# Designing a Binder for the Helical Face of an ESAT-6-like Protein

How can a small protein hold on to a surface made of helices, where greasy side chains lie interleaved with polar and charged ones? The greasy patches call for water-shedding partners of the right size, while the polar groups between them lose their contact with water and need something in return. The target here is an ESAT-6-like protein from Bacillales, possibly one domain of a longer chain. The binder is a minibinder of 81 residues. All the structures and outcomes below are computed, and none has been measured.

Target sequence: MAQHIDAKPEELRGSADRYMKASENTESVIGDLDTEKGFLLDSWKGAAQEAFVSQYEELRPSFVQMKELAAQISEQLRQSANAIEENDANIASRIRG

Starting binder sequence: SSSSSSLEEDLKKKQKKQKNIFLKVLNALSSDDDDDEAVEEAKEIVEDASSEEDFFEVVDVILEVVIAVLFRWFRRFLRGR

A model of the two together, with the target as the first chain:
């Protein structure tokens, strides 16, 4: 199984974009769910409401982790792309100079 | 200050953690009510996504499924279940 990131800067940035989009989508999901929780709290009272809110609050940290981890992976991919480009520029400068 | 080898190890660890989090969420949403072909399909996609490239492509799909399942779960509470 190849889990090896060994690619050109442009490919790494493409992957970084996909991960950042995933992070933004996850943040949007969290917002939608927070909104639905608010509607539930306004429109329904009882044991079922309490069960939903409890289950959501239990899951919410996992959604936050998904968002944060995707953003961290995106940033690491961008840093890898930048490091490759910086190294290439240094090599070219030494050749010219 | 990061090296290429260190970055690869960090990325692999983060991707494995992300996969585990997706499965945790999907398992919690599927519950014993069982039912939702979309949830089972998403679990299969995540489990089959063993390469980094496959996992990159399925993140958005899994999020759409998670949204759909959670709203369906929410609507069950509105019906008084």
């Amino acid at each position: 199984m190849a889990q090896h990131i060994d690619a050109k800067p442009e490919e790494l940035r493409g992957s970084a974009d996909r991960y950042m989009k995933a992070s933004e989508n996850t943040e949007s999901v969290i917002g939608d769910l927070d909104t639905e929780k608010g509607f539930l709290l306004d429109s329904w009272k009882g044991a079922a409401q309490e069960a939903f809110v409890s289950q959501y609050e239990e899951l919410r940290p996992s959604f936050v982790q998904m968002k944060e981890l995707a953003a961290q992976i995106s940033e690491q991919l961008r840093q890898s792309a930048n490091a490759i480009e910086e190294n290439d520029a240094n090599i070219a400068s030494r050749i010219r100079g | 200050s990061s090296s290429s080898s260190s970055l690869e190890e960090d990325l692999k660890k983060k991707q494995k953690k992300q996969k585990n989090i997706f499965l945790k969420v999907l398992n919690a949403l599927s519950s014993d009510d069982d039912d939702d072909e979309a949830v089972e399909e998403a679990k299969e996609i995540v489990e089959d996504a063993s390469s980094e490239e496959d996992f990159f492509e399925v993140v958005d799909v899994i999020l759409e499924v998670v949204i759909a399942v959670l709203f369906r779960w929410f609507r069950r509470f509105l019906r008084g279940r």

Two binder helices do most of the work. Helix 1 runs along the target stretch from Leu59 to Ser80, and helix 3 follows the stretch from Ser15 to Phe52. Each mutant below is compared with the template, meaning the best predicted design up to that point.

1. Binder Ile21, on helix 1, sits against target Ser62, Gln65 and Met66, and its neighbor Phe22 also meets Met66. On helix 3, binder Phe56 covers target Ser15 and Tyr19. What happens when I21F, F22Y and F56L are made together? The mutant is a poorer predicted binder, and the template stays as it is. The modelled pose is too uncertain to show new contacts, so neither a cause nor a culprit among the three mutations can be named.

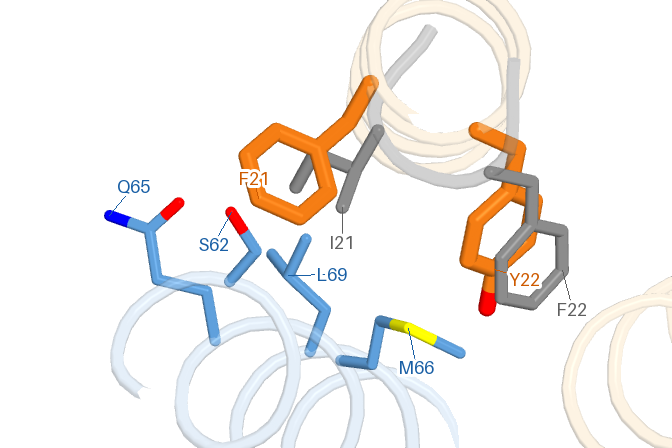
Close-up of I21F and F22Y, with the old side chains in gray, the new ones in orange and target Ser62, Gln65, Met66 and Leu69 in blue. These views use one predicted model apiece and draw its polar contacts as dashes; only those that persist from model to model count as bonds in the text.

2. Binder Lys14, on helix 1, lies across target Leu69, Gln72, Ile73 and Gln76. Can K14R, which keeps the positive charge, take its place? It is predicted to be damaging, and the template is unchanged. The new contacts cannot be read with confidence. Since the charge is kept, the larger, differently shaped end of arginine is the likelier problem.

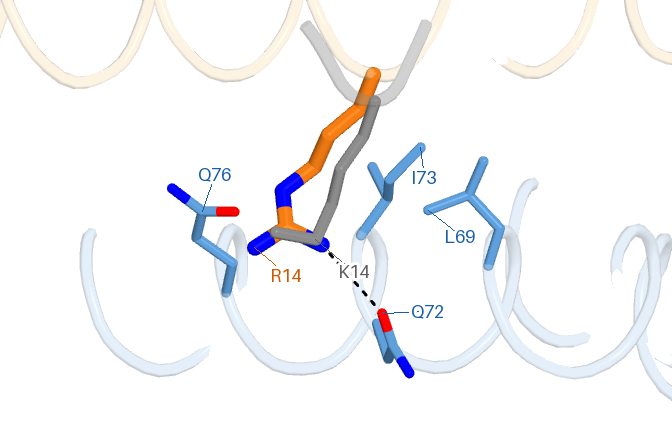
Close-up of K14R with target Leu69, Gln72, Ile73 and Gln76.

3. Binder Glu8, on helix 1, hydrogen-bonds to target His4, while binder Phe56 rests on target Ser15 and Tyr19. What do E8Q and F56Y do as a pair? They are predicted to be tolerated, with no clear gain or loss, so the template stays. Gln8 has no lasting contact with the target. Tyr56 meets target Arg18 and Tyr19, and its backbone hydrogen-bonds to Tyr19. Tyrosine keeps the aromatic ring, which may be why so little changes.

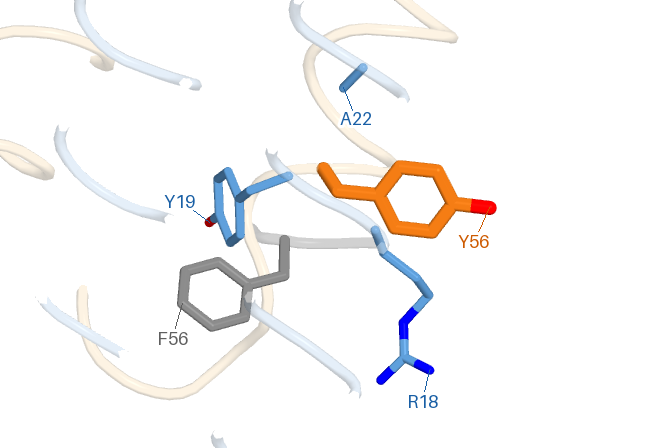
Close-up of F56Y, the old binder laid onto the new pose, with target Arg18, Tyr19 and Ala22.

4. Binder Ala28, near the end of helix 1, only grazes target Gln55 and Leu59. Binder Leu63, on helix 3, fills in against target Ala22, Asn25 and Thr26. Does the mutant carrying A28L and L63I do better? It is predicted to be about level, and the template is kept. Leu28 now reaches Leu59, and its backbone hydrogen-bonds to Gln55, but Ile63 has only light contact with Asn25, Thr26 and Val29. A gain at one position may be offsetting a loss at the other.

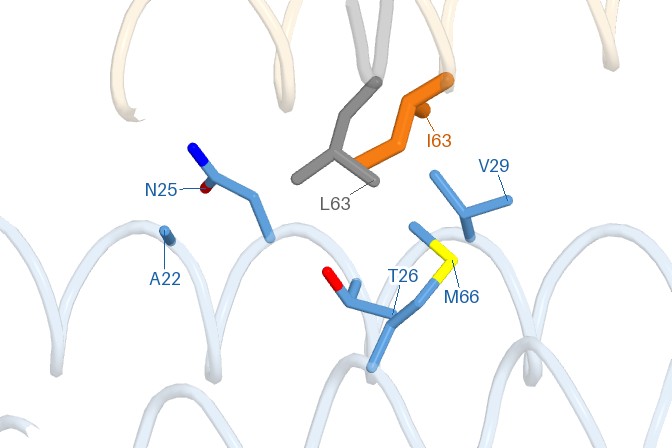
Close-up of L63I with target Ala22, Asn25, Thr26, Val29 and Met66.

5. Binder Glu8 again bonds to target His4, and binder Trp73, on helix 3, lies on target Phe52 and Gln55. What if the charge is reversed and the large ring trimmed, by E8K and W73Y? The pair is predicted to be tolerated, without improving on the template. Lys8 forms a salt bridge with target Asp6, whereas Tyr73 makes only slight contact with Trp44 and Gln55. The new charge pairing could be making up for the lost aromatic contact.

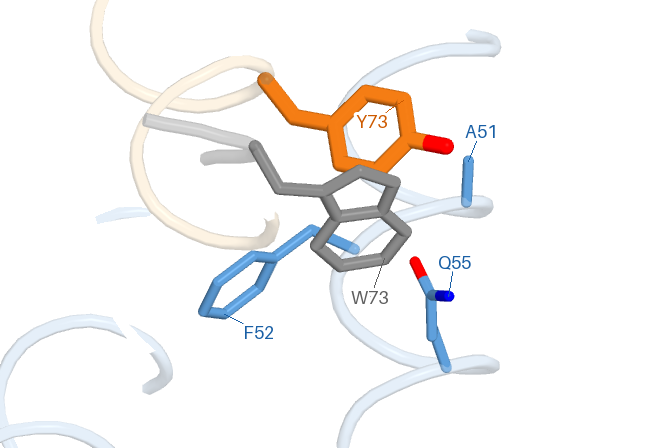
Close-up of W73Y with target Ala51, Phe52 and Gln55.

6. Binder Leu7, at the start of helix 1, touches target Gln76 and Ser80, one turn along the chain from what Lys14 covers: Leu69, Gln72, Ile73 and Gln76. How does L7V fare alongside K14R? The double mutant shows a predicted loss, and the template stands. Its pose is again too uncertain to interpret. K14R is also unfavorable by itself, so this result says little about L7V.

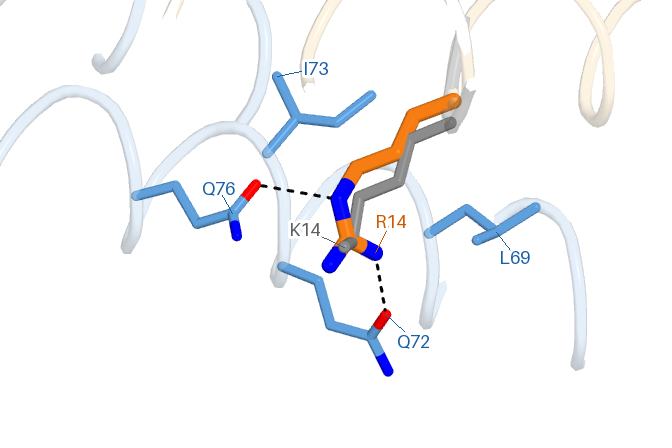
Close-up of K14R with target Leu69, Gln72, Ile73 and Gln76.

7. Suppose helix 1 is stripped back instead. Binder Lys14 still spans target Leu69, Gln72, Ile73 and Gln76, and binder Gln18 leans on Leu69. Do K14G and Q18A leave enough behind? The mutant is a poorer predicted binder, and neither mutation is kept. No reliable contacts can be described. Glycine has no side chain to cover the target and also tends to loosen a helix, which probably contributes, though Q18A is not tested separately.

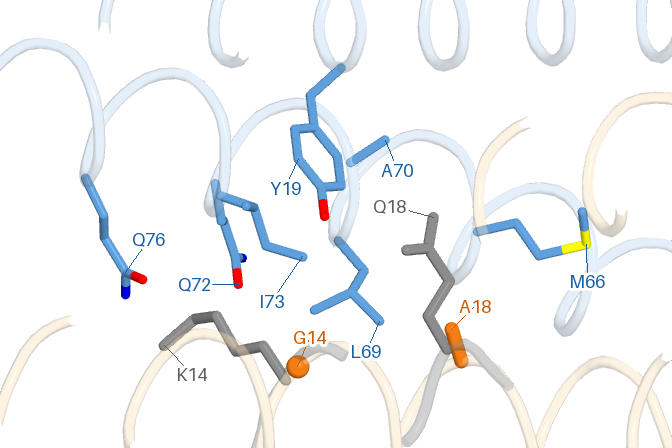
Close-up of K14G and Q18A with target Tyr19, Met66, Leu69, Ala70, Gln72, Ile73 and Gln76.

8. At the start of helix 3, binder Phe55 brushes target Tyr19, and binder Phe56 covers Ser15 and Tyr19. Are two large rings needed here, or will F55V and F56A serve? The pair is predicted to be advantageous, and both mutations enter the template. Val55 now rests on Tyr19, and Ala56 sits against Arg18 and Tyr19. Elsewhere, the side chain of binder Gln18 gains a hydrogen bond to the backbone of target Met66. Smaller side chains may let the helix settle better beside Tyr19, but the two mutations cannot be credited separately.

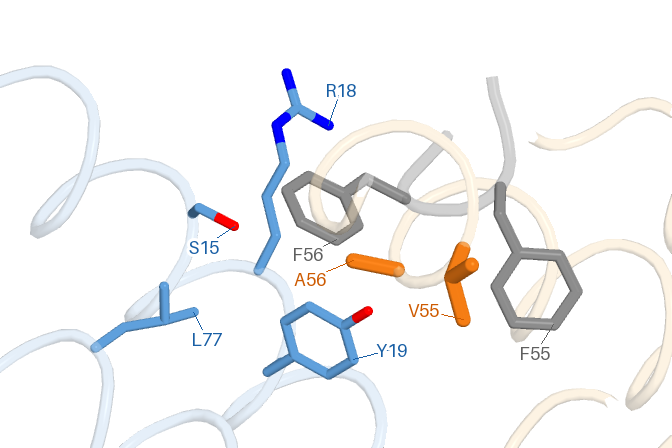
Close-up of F56A and F55V with target Ser15, Arg18, Tyr19 and Leu77.

9. Binder Val59 meets target Ala22, and binder Phe74, further along helix 3, touches target Leu33, Glu36, Leu40 and Phe52. Can the site accept V59A together with an acid, F74E? The mutant is predicted to be tolerated, and the template does not change. Ala59 keeps a slight contact with Ala22. Glu74 lies near Glu36 and Leu40, close to a like charge that should repel it. The contacts do not show clearly what compensates.

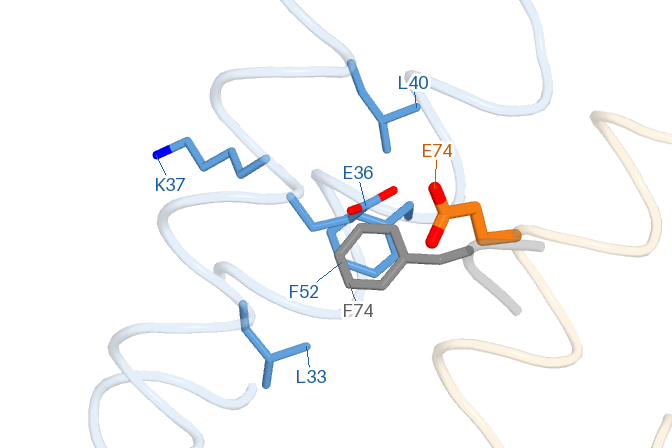
Close-up of F74E with target Leu33, Glu36, Lys37, Leu40 and Phe52.

10. Binder Glu52, in the loop before helix 3, and binder Arg81, at the chain's end, have no lasting contact with the target. Does removing their charges with E52A and R81Q matter? There is no clear predicted change, so the template remains. The backbone at Ala52 hydrogen-bonds to target Tyr19, and binder Leu7 touches Gln76 and Ser80, while Gln81 stays clear of the target. Side chains that do little at the interface can plausibly be exchanged at little cost.

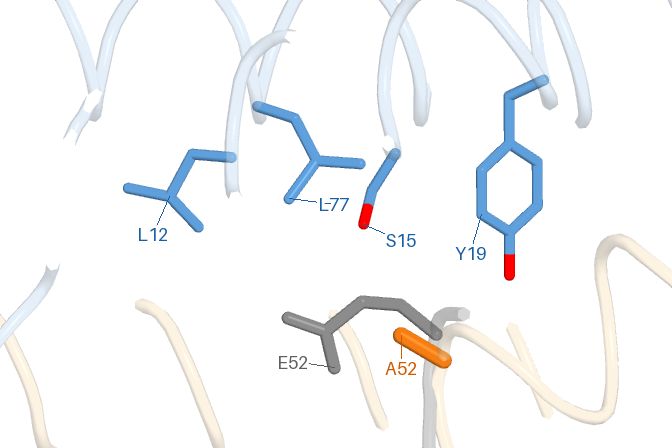
Close-up of E52A with target Leu12, Ser15, Tyr19 and Leu77.

11. Binder Ser4, near the start of helix 1, makes no steady contact, whereas binder Leu70, on helix 3, sits between target Leu33 and Phe63. What do S4L and L70M bring? The mutant is a better predicted binder, and both mutations join the template. Leu4 reaches target Ile84, and Met70 touches Leu33, Phe52 and Tyr56. Methionine's long, flexible side chain may suit this partly aromatic pocket, but S4L could account for some or all of the gain.

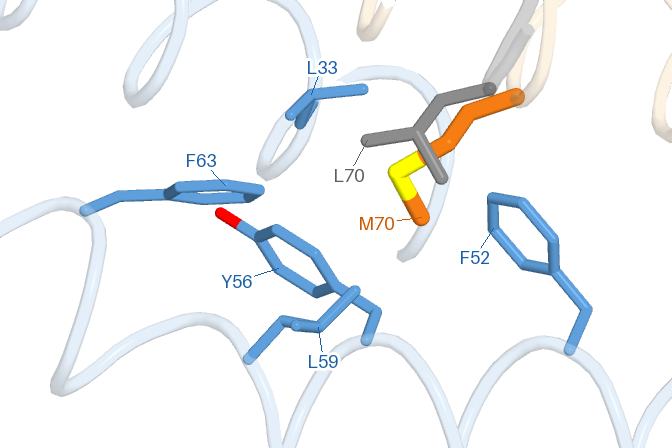
Close-up of L70M with target Leu33, Phe52, Tyr56, Leu59 and Phe63.

12. Binder Val25, on helix 1, nestles against target Leu59 and Phe63. Would one more carbon, from V25I, improve the fit? The mutation is predicted to be tolerated and no more, and the template keeps valine. Ile25 contacts Ser62 and Phe63 but gives up Leu59. Exchanging one contact for another probably leaves little net benefit.

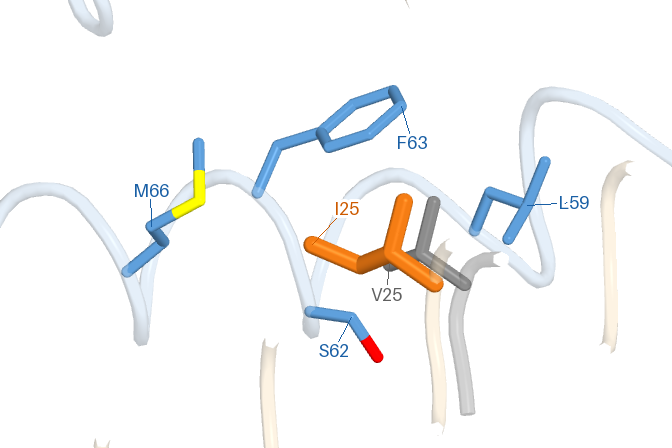
Close-up of V25I with target Leu59, Ser62, Phe63 and Met66.

13. Binder Gln18 lies on target Leu69, and its side chain hydrogen-bonds to the backbone of Met66. Is that polar link worth more than the greasy contact Q18M could offer? The mutation, made alone, gives a predicted gain and passes into the template. Met18 covers target Met66, Leu69 and Ala70. Among such water-shedding neighbors, a nonpolar side chain is probably the better match, even without the hydrogen bond.

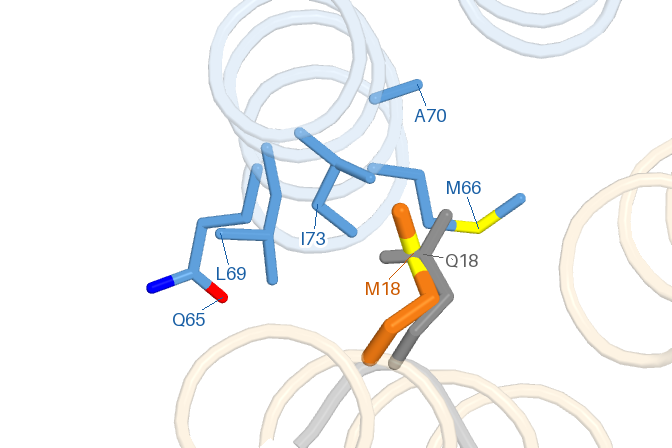
Close-up of Q18M with target Gln65, Met66, Leu69, Ala70 and Ile73.

14. Binder Ala56 rests on target Arg18 and Tyr19, and binder Phe71, also on helix 3, touches Leu33 and Glu36. What follows from A56S and F71M? The pair is predicted to be tolerated, leaving the template as it was. Ser56 keeps both of alanine's contacts, while Met71 holds Glu36 but loses Leu33. Serine is nearly as small as alanine, which may explain the calm at position 56.

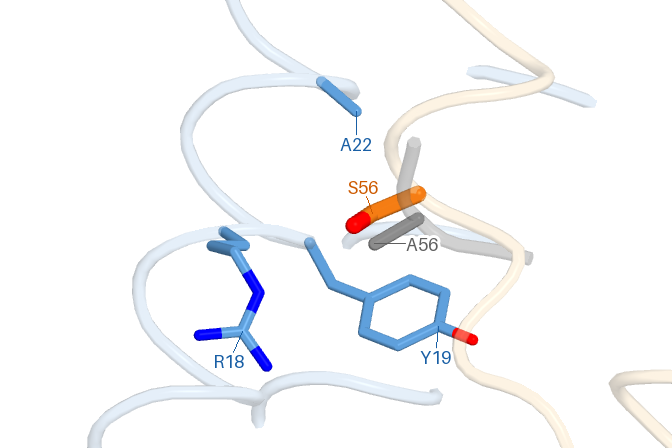
Close-up of A56S with target Arg18, Tyr19 and Ala22.

15. In the loop, binder Glu53 skims target Arg18. On helix 3, binder Phe74 touches Glu36 and Leu40, and binder Phe77 covers Leu40, Ala48 and Phe52. Can these rings be replaced by less bulky groups, with E53D, F74I and F77A together? The mutant is a better predicted binder, and all three mutations are carried forward in the template. Ile74 now meets Glu36 and Phe52, Ala77 keeps Ala48, and binder Met70 gains Leu59. Reduced bulk may allow a closer fit, but the share of each mutation is unknown.

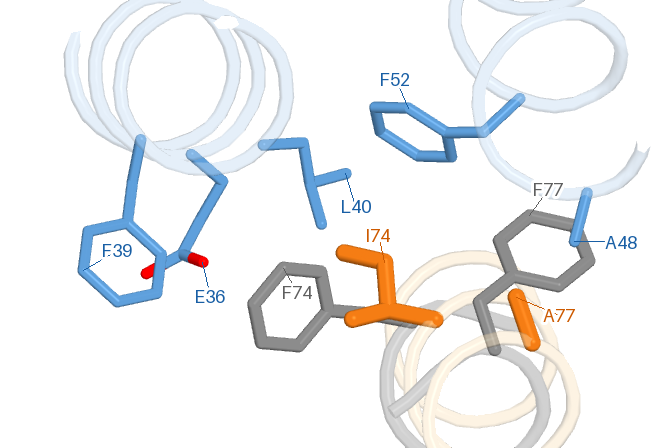
Close-up of F74I and F77A with target Glu36, Phe39, Leu40, Ala48 and Phe52.

16. Binder Lys14 now lies on target Leu69, Gln72 and Ile73 and hydrogen-bonds to Gln76, and binder Leu63 fits against Asn25, Thr26 and Val29. Could an aromatic ring and a polar group, K14Y and L63T, do these jobs? The pair shows a large predicted loss, and the template is retained. Tyr14 still touches Leu69, Ile73 and Gln76, and Thr63 hydrogen-bonds to Thr26. However, binder Asp60 loses its hydrogen bond to target Asn25. The contacts alone do not explain so large a drop.

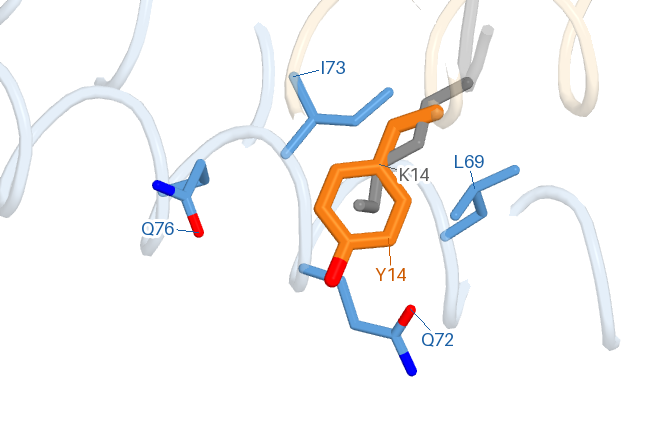
Close-up of K14Y with target Leu69, Gln72, Ile73 and Gln76.

17. Binder Ala56 sits on target Arg18 and Tyr19, and binder Leu63 on Asn25, Thr26 and Val29. What if bulk returns to the first position and is rearranged at the second, through A56L and L63I? The mutant is a far poorer predicted binder, and neither mutation is kept. Leu56 still meets Arg18 and Tyr19, but Val55 loses Tyr19, Asp60 loses its bond to Asn25, and Ile63 has only faint contact with Ala22 and Thr26. Added bulk at position 56 may push neighboring residues away, although L63I could share the blame.

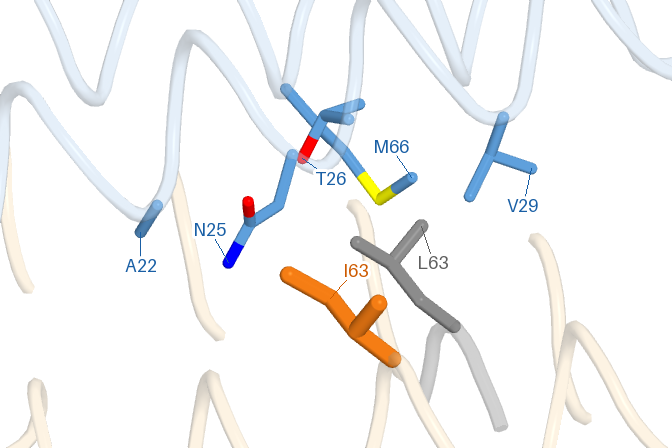
Close-up of L63I with target Ala22, Asn25, Thr26, Val29 and Met66.

18. Binder Lys12, on helix 1, and binder Ser31, in the loop after it, have no steady contact with the target. Do K12Q and S31K find any? The mutant is predicted to be on a par with the template, which is kept. Gln12 comes only lightly near target Gln3, while Lys31 forms a salt bridge with Glu58. Charged groups must give up water to pair, so one added salt bridge may bring little net benefit.

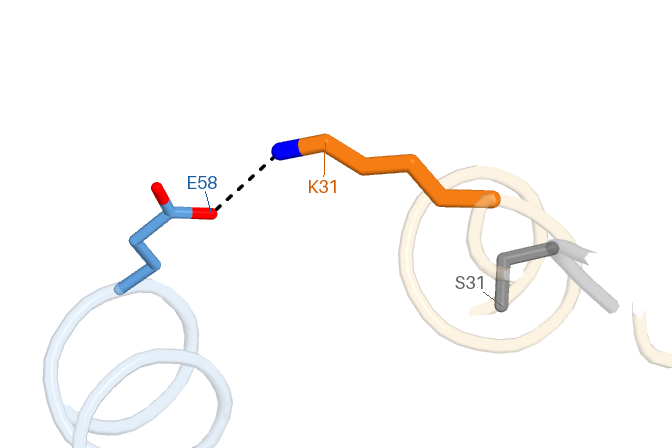
Close-up of S31K with target Glu58.

19. Binder Leu4 has no lasting contact in the current template, while binder Leu63 still covers target Asn25, Thr26 and Val29. How do L4N and the shorter L63V fare? The pair is predicted to be strongly damaging, and the template stands. Asn4 comes only loosely near Ile84, and Val63 keeps Thr26 and Val29 but not Asn25. Contacts also vanish elsewhere, including binder Met18 with Met66 and Met70 with Leu33. Valine's smaller size may leave the site less well filled, though L4N is not ruled out.

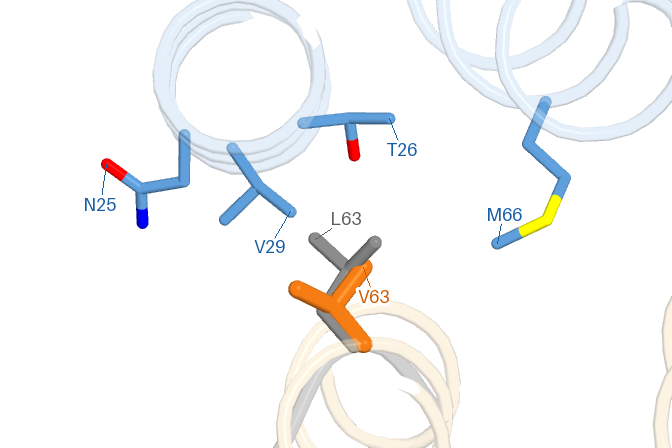
Close-up of L63V with target Asn25, Thr26, Val29 and Met66.

The best predicted design is therefore the template formed in paragraph 15. It carries S4L, Q18M, E53D, F55V, F56A, L70M, F74I and F77A, and is a far better predicted binder than the starting design.

Final binder sequence: SSSLSSLEEDLKKKQKKMKNIFLKVLNALSSDDDDDEAVEEAKEIVEDASSEDDVAEVVDVILEVVIAVMFRWIRRALRGR

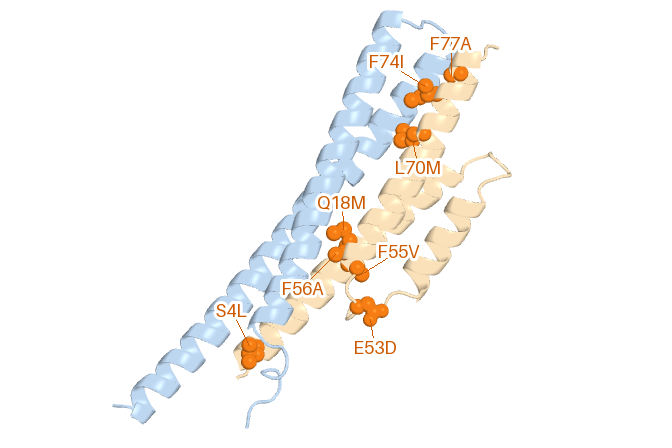
The whole final complex, with the target in pale blue, the binder in pale orange and the side chains that differ from the start as orange spheres.

What does this target want from a binder? On helix 1, the predictions favor lysine at position 14, facing Leu69, Gln72, Ile73 and Gln76. Arginine alone is unfavorable there, and glycine and tyrosine both appear in losing pairs. Position 18 favors a nonpolar side chain: methionine, tested alone, improves the prediction beside Met66, Leu69 and Ala70.

On helix 3, small residues at position 56 seem to suit Arg18 and Tyr19. Alanine arrives in a favorable pair and serine is tolerated, while leucine appears only in losing combinations. Leucine is the safest choice at position 63, against Asn25, Thr26 and Val29. Isoleucine is tolerated in one pair but not in another, and threonine and valine come with large predicted losses. Methionine at 70, isoleucine at 74 and alanine at 77 all belong to favorable combinations, so their separate worth remains open.

Positions 8, 12, 25, 31, 52 and 81 look forgiving in the changes tried. The predictions advise against disturbing Lys14, adding bulk at position 56 or replacing Leu63 without good reason. They also warn against trusting a new hydrogen bond or salt bridge by itself, since several appear here without any predicted gain.